The binder covers a surface of a bacterial SMP-30/Gluconolactonase/LRE-like region domain-containing protein that comprises an exposed strand, neighbouring loops and a hydrophobic patch beside two aspartates. All structures and binding effects described here are computed, not measured.

Target sequence: MRMRDTPFAAWISVSGRRLILRTPLQPDGHPGPIETAATHVLADDFAFGASSSLYIATHPEQTVFRLDAAGNRTTVAGPKQGAVGTTACAFGRAPGDENVLYVTTDGGLVAPYEGAVQEAKLLRLEVGEVGWPLIEQA

Starting sequence of the 67-residue minibinder: MRRKEFEKDGKKVVVLLYDDGVVDIYIYDENGEKLIHIKIISPPSMQEKIQFEIIDKELGIDIPIKL

Structure prediction before any mutation:
């Protein structure tokens, strides 16, 4: 069973080891082999793009990263785009915002950017893809 | 959104099942510190089939999960 050409999976953030693991979910609901998806990344939250990309809110690292299926990391937003203390992220799901990654920030309460805590924000990041589709046809 | 909570071996487990097929699972230690966050994307019809066991000996975790 397939909802596009990307299998269903579980992603696991292990906070104390700054590690993201991935396991595919088989059609019978059992996990497949566990793979390392990323190292040296603190993921406070993450969202999936339709290309099997992972978008990561890093909280104290003041960035939103994109991690593609090959493991390449690209910065989507940094402090200059307001990504200071990123806490959560999710794709828009309505017409007109399906290619938008929404990111919440706390303004750097744990790690102030340039010595100052900013206002908490909701960022609206237009990215080059829509979120992973979640709808199953009955 | 549905929420399930349980404890095992001093760990608190919170399962959040969203209407769009996303599942978040959080595992906390005795002091309320988050140890593991699992995010699952699956069709809602597959969720009742999903079962696995989370094992991490360094964190003292051996927790079966069935959604």
């Amino acid at each position: 069973m397939r909802m596009r050409d990307t299998p269903f999976a579980a992603w696991i953030s292990v906070s104390g080891r700054r590690l993201i693991l991935r396991t595919p979910l088989q059609p019978d609901g059992h996990p497949g082999p566990i793979e390392t998806a990323a190292t040296h990344v603190l993921a406070d939250d993450f969202a999936f793009g339709a290309s099997s990309s992972l978008y990561i809110a890093t909280h104290p690292e003041q960035t939103v990263f994109r991690l593609d299926a090959a493991g390449n990391r690209t910065t989507v937003a940094g402090p200059k785009q307001g990504a200071v203390g990123t806490t959560a992220c999710a794709f828009g799901r309505a017409p007109g915002d399906e290619n938008v990654l929404y990111v919440t920030t706390d303004g750097g309460l744990v790690a102030p950017y340039e010595g100052a805590v900013q206002e908490a924000k909701l960022l609206r990041l237009e990215v080059g893809e829509v979120g992973w589709p979640l709808i199953e046809q009955a | 959104m549905r929420r399930k909570e349980f404890e095992k071996d001093g760990k608190k487990v919170v399962v959040l099942l969203y209407d769009d097929g996303v599942v978040d699972i959080y595992i906390y230690d005795e002091n309320g510190e988050k140890l593991i966050h699992i995010k699952i994307i699956s069709p809602p019809s597959m969720q009742e089939k999903i079962q696995f066991e989370i094992i991490d000996k360094e964190l003292g975790i051996d927790i079966p999960i069935k959604l």

Initially, the binder's fourth strand pairs with the target backbone at Ala9, Trp11 and Ser13, while its helix lies against the target loop from Leu25 to Pro31. Each step alters the binder and is compared with the parent sequence, the best design so far.

## Step 1: Position 53

The replacement p.Glu53Leu removes a helix glutamate that has no stable contact with the target. Predicted binding is improved, and leucine is carried forward. Leu53 makes no lasting contact either, but binder Phe52 now rests on target Ala10, so the benefit may come indirectly from how the helix sits.

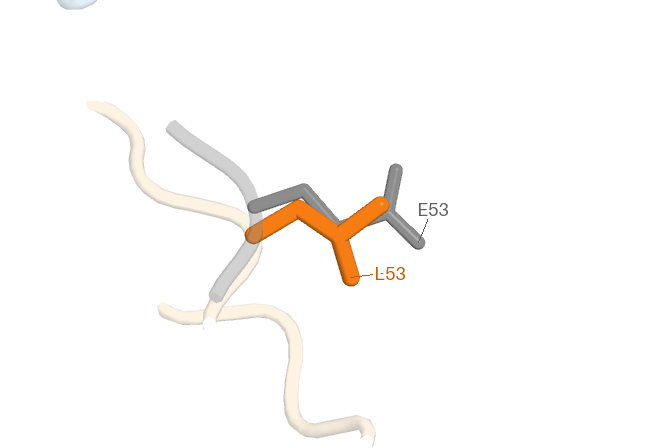
The site of p.Glu53Leu, with the old side chain gray and the new one orange; target residues, blue in these close-ups, are too distant to appear. Throughout, dashed lines are the polar contacts of just the one model drawn; only those that persist from model to model count as bonds in the text.

## Step 2: Positions 39 and 50

Here p.Lys39Gly accompanies p.Ile50Val. Lys39 pairs with the backbone of target Trp11, forms a salt bridge with Asp45 and packs against Phe46 and Phe48; Ile50 grazes target Leu25 and Gly29. Predicted binding is essentially unchanged, and the parent sequence stays. Gly39 keeps only the backbone bond, and Val50 still grazes the loop. The lysine side chain may be dispensable, unless valine masks its loss.

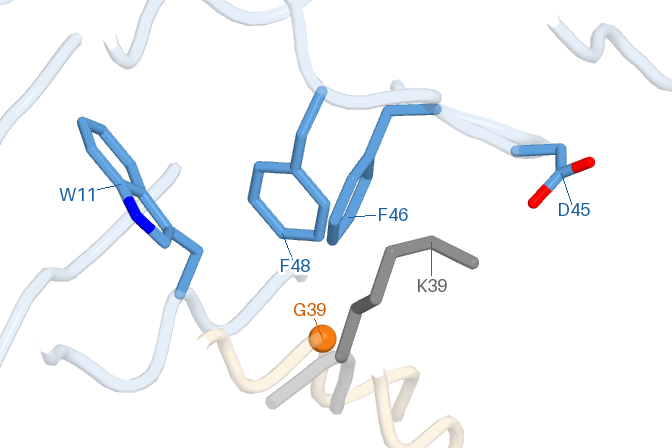
p.Lys39Gly beside target Trp11, Asp45, Phe46 and Phe48.

## Step 3: Positions 21 and 41

In p.Gly21Tyr and p.Ile41Ala, the glycine has no regular target partner, whereas the isoleucine bonds to the backbone of target Ala9 and contacts Phe48 and Trp132. The pair is predicted to be tolerated, without gain, and is not kept. Ala41 loses only Trp132, while Tyr21 reaches target Leu134, so one hydrophobic contact may offset another.

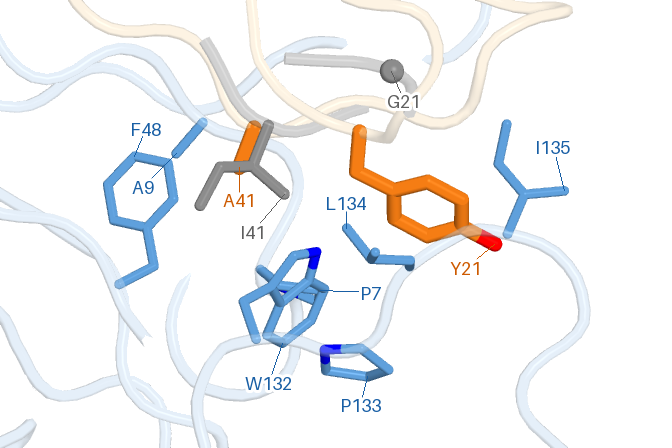
p.Ile41Ala and p.Gly21Tyr near target Ala9, Phe48, Trp132 and Leu134.

## Step 4: Position 64

The replacement p.Pro64Leu alters a loop proline with no persistent target contact. Predicted binding is about the same, so proline remains. Leu64 also finds no partner. Elsewhere, binder Met46 gains target Phe8 and binder Ile41 loses its bond to target Ala9.

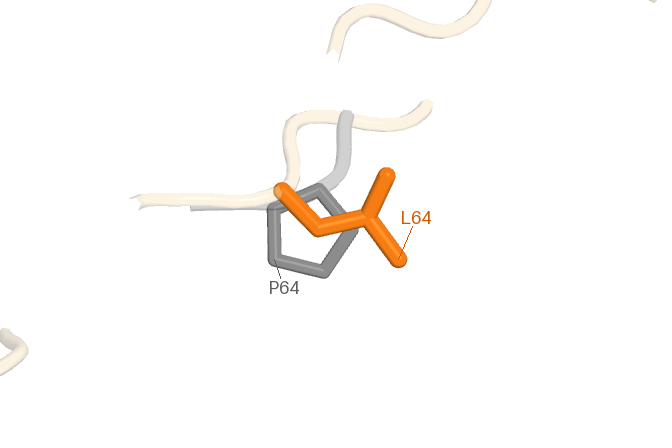
The site of p.Pro64Leu, with no target residue near enough to draw.

## Step 5: Positions 38 and 40

Two strand isoleucines change in p.Ile38Gly and p.Ile40Asp; they rest on target Ile12 and Ala10, respectively. Together the replacements are predicted to be severely damaging and are rejected. No reliable binding arrangement emerges. Glycine removes a side chain, aspartate brings charge to a nonpolar surface, and both form strands poorly, so either could be responsible.

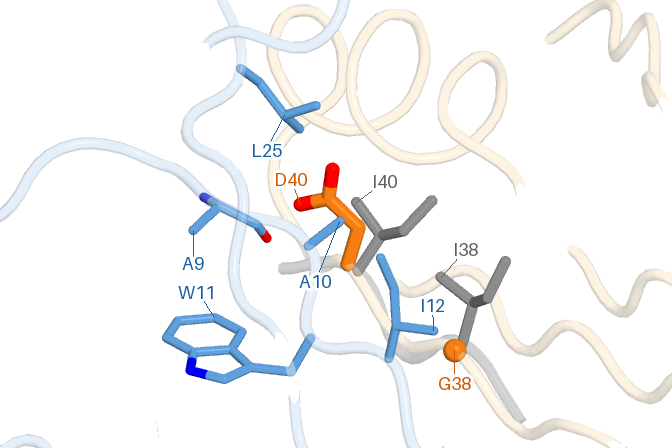
p.Ile40Asp and p.Ile38Gly superimposed on the parent complex, near target Ala10 and Ile12.

## Step 6: Positions 50 and 61

Now p.Ile50Val joins p.Ile61Glu. Ile50 brushes target Leu25 and Gly29, while Ile61 has no consistent contact. This combination is predicted to strengthen binding and becomes the parent sequence. Neither new residue holds the target steadily. However, binder Ile40 gains target Leu25 and binder Ile41 gains target Pro7 and Phe8, while binder Gln51 leaves the loop. The binder may settle more favorably overall.

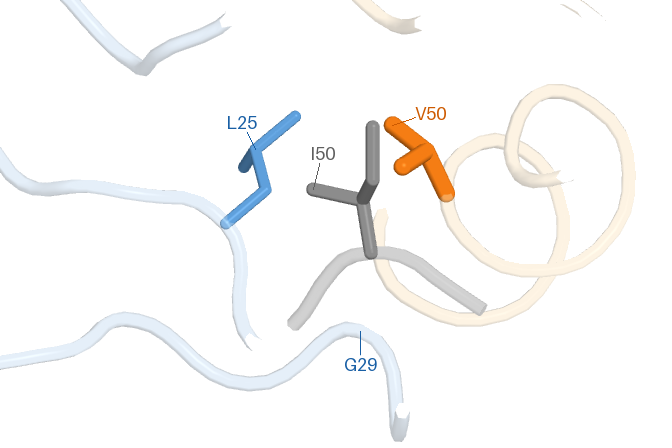
p.Ile50Val beside target Leu25 and Gly29.

## Step 7: Positions 36 and 44

The replacements p.Ile36Tyr and p.Pro44Phe affect a light contact with target Ile12 and Ser13 and a firmer one with target Ile135, respectively. Predicted binding is reduced, and both are discarded. Tyr36 reaches target Val14, but Phe44 only skims Ile135 and Glu136. Losing a rigid proline at the start of the helix may outweigh the added contact.

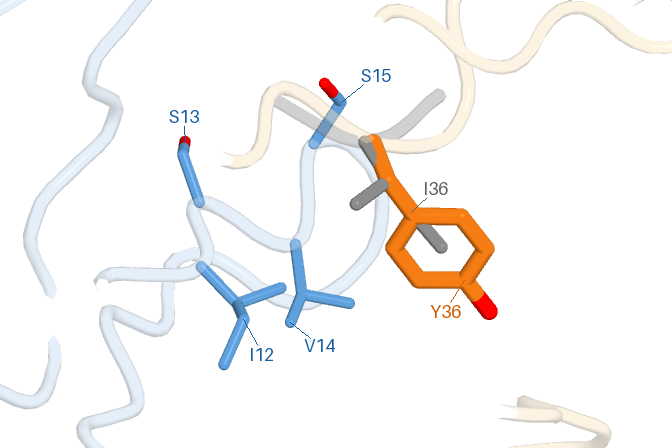
p.Ile36Tyr alongside target Ile12, Ser13, Val14 and Ser15.

## Step 8: Positions 34 and 58

This step combines p.Lys34Arg and p.Glu58Val. Lys34 forms a salt bridge and a hydrogen bond with target Asp44; Glu58 has by now lost its initial salt bridge to target Arg17. The pair is expected to help, and both are retained. Arg34 preserves the charge pairing, and Val58 packs against target Ile12. Exchanging an unpaired charge for hydrophobic contact is a plausible reason, although arginine may contribute.

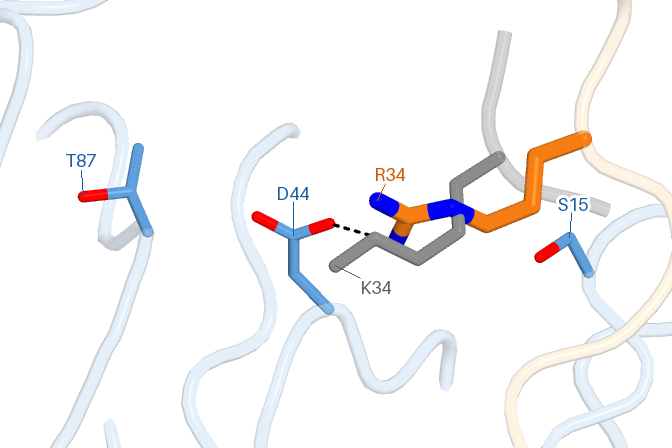
p.Lys34Arg near target Ser15, Asp44 and Thr87.

## Step 9: Positions 42 and 53

Before p.Ser42Thr and p.Leu53Phe, the serine lightly touches target Phe8 and Leu25, and the leucine now lies against target His30. No clear change in binding is predicted, so neither is adopted. Thr42 has no steady partner, while Phe53 spreads across target Gly29, His30 and Pro31. Losses elsewhere, including the hydrogen bond from binder Lys49 to target Asp28, may cancel this broader coverage.

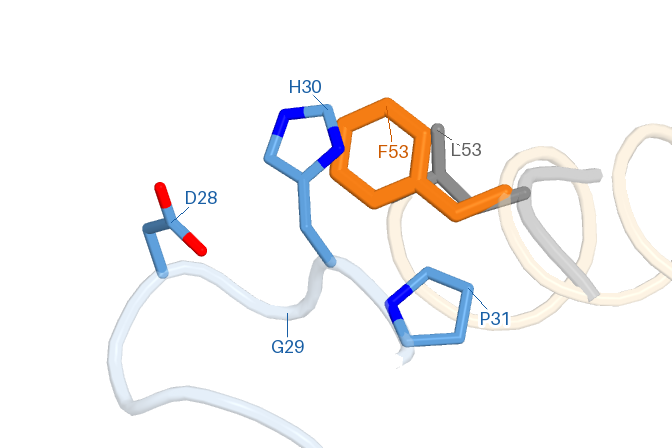
p.Leu53Phe against the target loop from Asp28 to Pro31.

## Step 10: Positions 38 and 44

The replacements p.Ile38Gln and p.Pro44Asn change residues that contact target Ile12 and Glu136, respectively. They are predicted to impair binding greatly and are dropped. Gln38 still meets Ile12, but Asn44 scarcely reaches Glu136. A polar amide probably suits the isoleucine surface poorly, though losing proline may also matter.

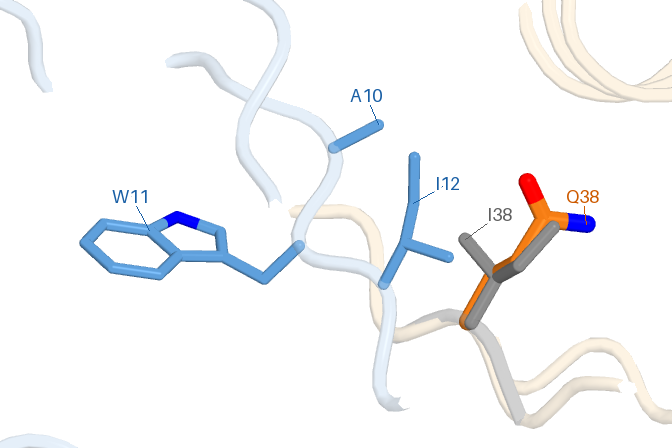
p.Ile38Gln beside target Ala10, Trp11 and Ile12.

## Step 11: Positions 54 and 61

Next come p.Ile54Val and p.Glu61Phe. Ile54 nestles among target Ala10, Leu25 and Pro31, and Glu61 now lies against target Ile34. The change is expected to hurt, so the parent sequence stands. The binder slides along the target strand, with its Lys39 pairing with target Ser13. Val54 meets target Ile12 instead, and Phe61 has no stable contact. Either original residue may help hold the alignment.

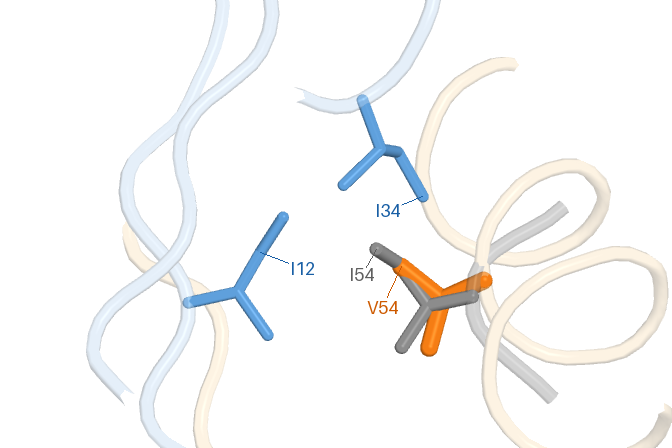
p.Ile54Val near target Ile12 and Ile34, with the parent binder overlaid on the variant complex.

## Step 12: Positions 36 and 61

In p.Ile36Val and p.Glu61Gln, the isoleucine grazes target Ile12 and Ser13, and the glutamate contacts target Ile34. These conservative replacements are predicted to weaken binding and are not kept. Val36 packs against target Ile12 and Val14, while Gln61 loosens from Ile34. The contacts offer no clear explanation.

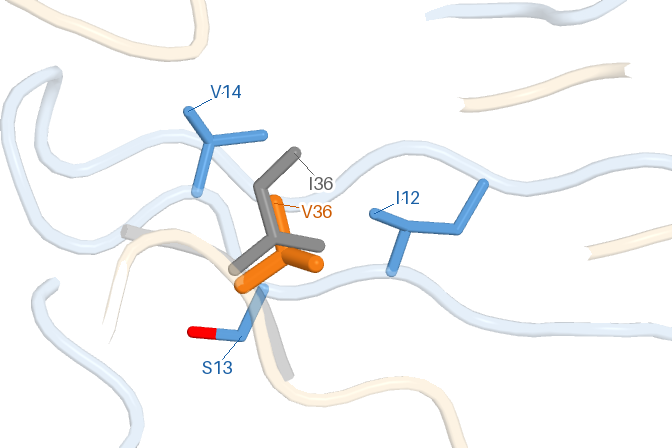
p.Ile36Val beside target Ile12, Ser13 and Val14.

## Step 13: Position 38

Alone, p.Ile38Leu changes the branching of the side chain resting on target Ile12. It is predicted to be tolerated but no better, and isoleucine stays. Leu38 maintains the contact, although binder Val58 loses its own with Ile12. Alongside the glycine and glutamine variants, this suggests that hydrophobic bulk matters more here than exact shape.

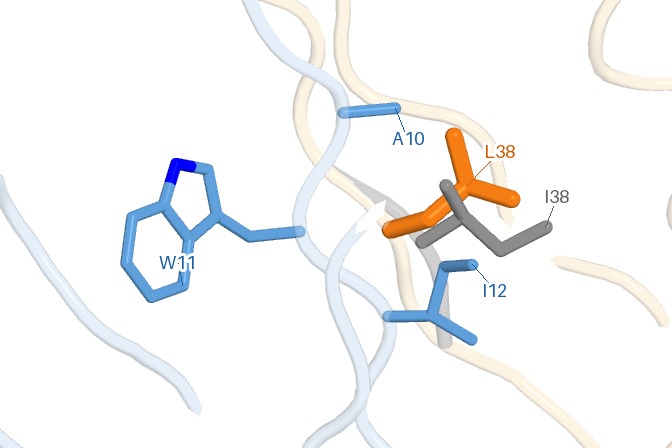
p.Ile38Leu next to target Ala10, Trp11 and Ile12.

## Step 14: Positions 22 and 62

The replacement p.Val22Ile is paired with p.Asp62Asn. Val22 only just reaches target Leu134, and Asp62 has no lasting partner. The pair is predicted to be advantageous and enters the parent sequence. Ile22 packs properly against Leu134, whereas Asn62 remains free. The extra carbon may close a gap, though removing a negative charge could also help.

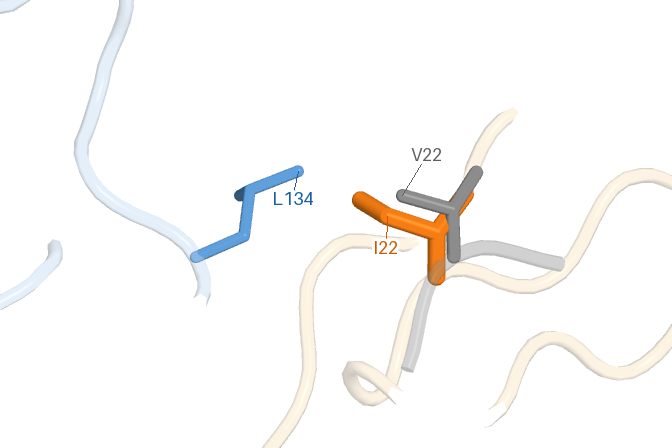
p.Val22Ile beside target Leu134.

## Step 15: Positions 46 and 58

The helix receives p.Met46Val and p.Val58Tyr, at residues that contact target Asp28 and Ile12, respectively. Predicted binding is sharply reduced, and both are rejected. Val46 merely brushes target Gly29, Tyr58 moves to target Leu21, and binder Ile40 and Ile54 both lose target Ala10. The large ring, the shortened side chain at 46, or both may unseat the helix.

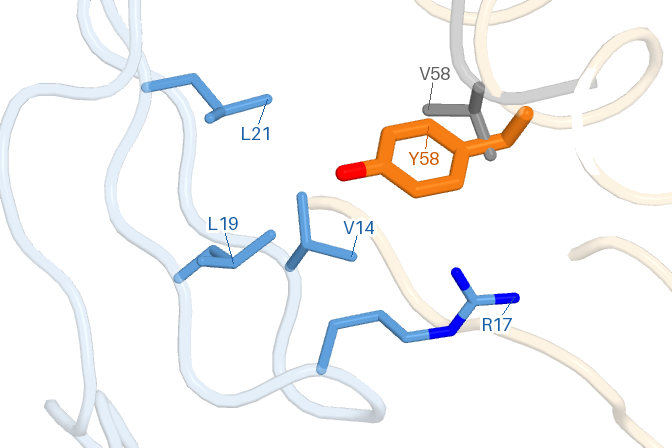
p.Val58Tyr near target Val14, Arg17, Leu19 and Leu21, with the parent binder overlaid on the variant complex.

## Step 16: Positions 41 and 65

Here p.Ile41Tyr accompanies p.Ile65Gly. Ile41 bonds to the backbone of target Ala9 and rests on Phe48; Ile65 skims target Val14, Gly16 and Arg17. A large loss of binding is predicted, and the parent sequence remains. The binder docks differently, with Tyr41 pairing with target Trp11 and contacting Arg4, Asp45, Phe46 and Phe48, while Gly65 has no steady partner. Tyrosine may be too large for the original site, but glycine's effect cannot be separated.

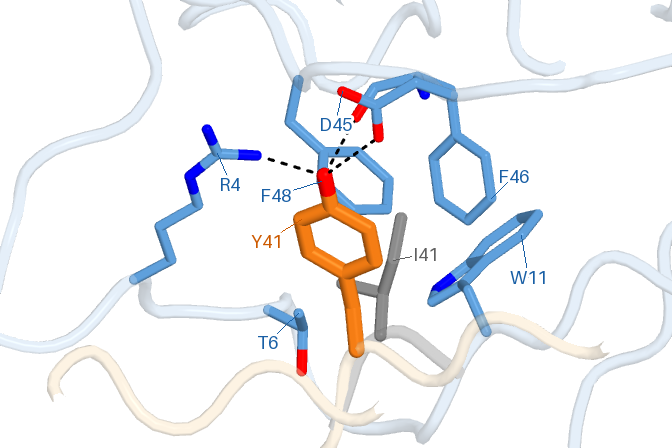
p.Ile41Tyr near target Arg4, Trp11, Asp45, Phe46 and Phe48, with the parent binder overlaid on the variant complex.

## Step 17: Positions 43 and 57

The replacements p.Pro43Tyr and p.Lys57Trp introduce aromatic rings where proline contacts target Phe8 and lysine contacts target Pro31 and Ile34. They are expected to hurt considerably and are discarded. Both keep those partners, and Trp57 adds target Thr23. However, binder Ile54 loses target Ala10 and binder Val58 loses target Ile12, suggesting that added bulk lifts the helix off the strand.

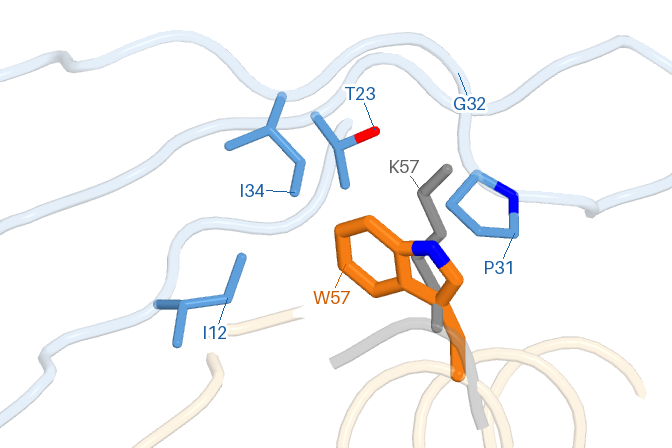
p.Lys57Trp among target Ile12, Thr23, Pro31 and Ile34.

## Step 18: Positions 41 and 42

In p.Ile41Pro and p.Ser42Thr, the isoleucine bonds to target Ala9 and contacts Phe48, while the serine grazes target Phe8 and Leu25. The combination is predicted to improve binding and is retained. Pro41, lacking an amide hydrogen, loses the backbone bond but keeps Phe48, which binder Ile22 now also reaches. Thr42 just touches Phe8. Proline may stiffen the end of the strand, although neither replacement is tested alone.

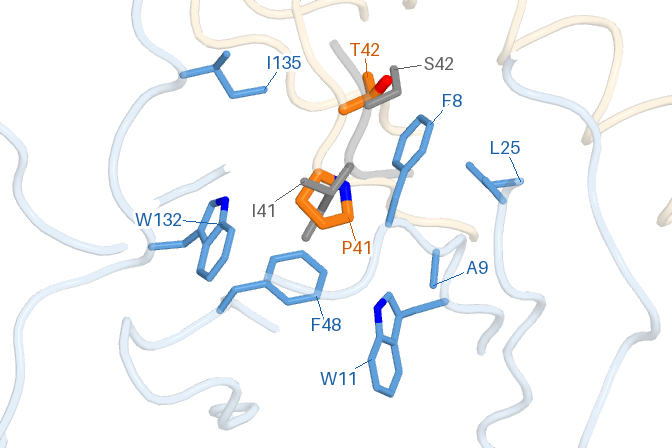
p.Ile41Pro and p.Ser42Thr near target Phe8, Ala9, Phe48 and Trp132.

## The resulting interface

The design from step 18 is the best overall, with a confidently modelled interface and predicted binding far better than at the start.

Final sequence: MRRKEFEKDGKKVVVLLYDDGIVDIYIYDENGERLIHIKIPTPPSMQEKVQFLIIDKVLGENIPIKL

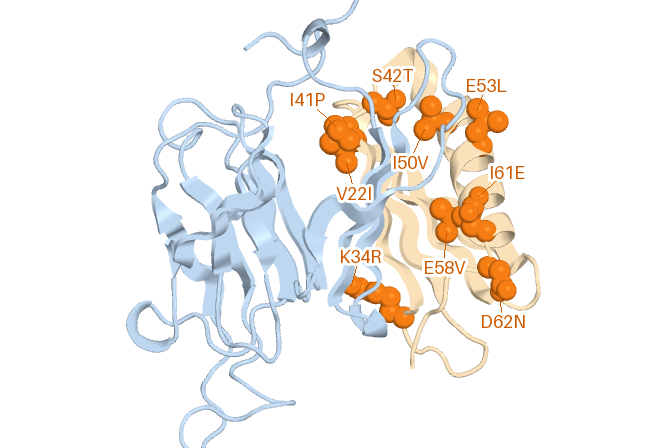
The final complex, with the target pale blue, the binder pale orange and side chains that differ from the start shown as orange spheres.

The predictions favor a binder strand that pairs through positions 37 and 39 with target Ser13 and Trp11. Aliphatic side chains cover the target's Ile12 and Ala10: isoleucine or leucine at binder position 38, isoleucine at 40 and 54, and valine at 58. Target Phe48 is met by isoleucine at binder position 22 and a compact residue such as proline at 41. In the helix, leucine at 53 is favored over glutamate, and Glu61 is worth keeping. Binder Arg34 and Lys39 complement target Asp44 and Asp45, although the lysine appears less essential.

The predictions disfavor glycine or polar residues at binder positions 38 and 40, aromatic rings at 41, 57 and 58, and replacing Ile36 or the prolines at 43 and 44. These cautions all come from paired replacements, so individual blame remains uncertain.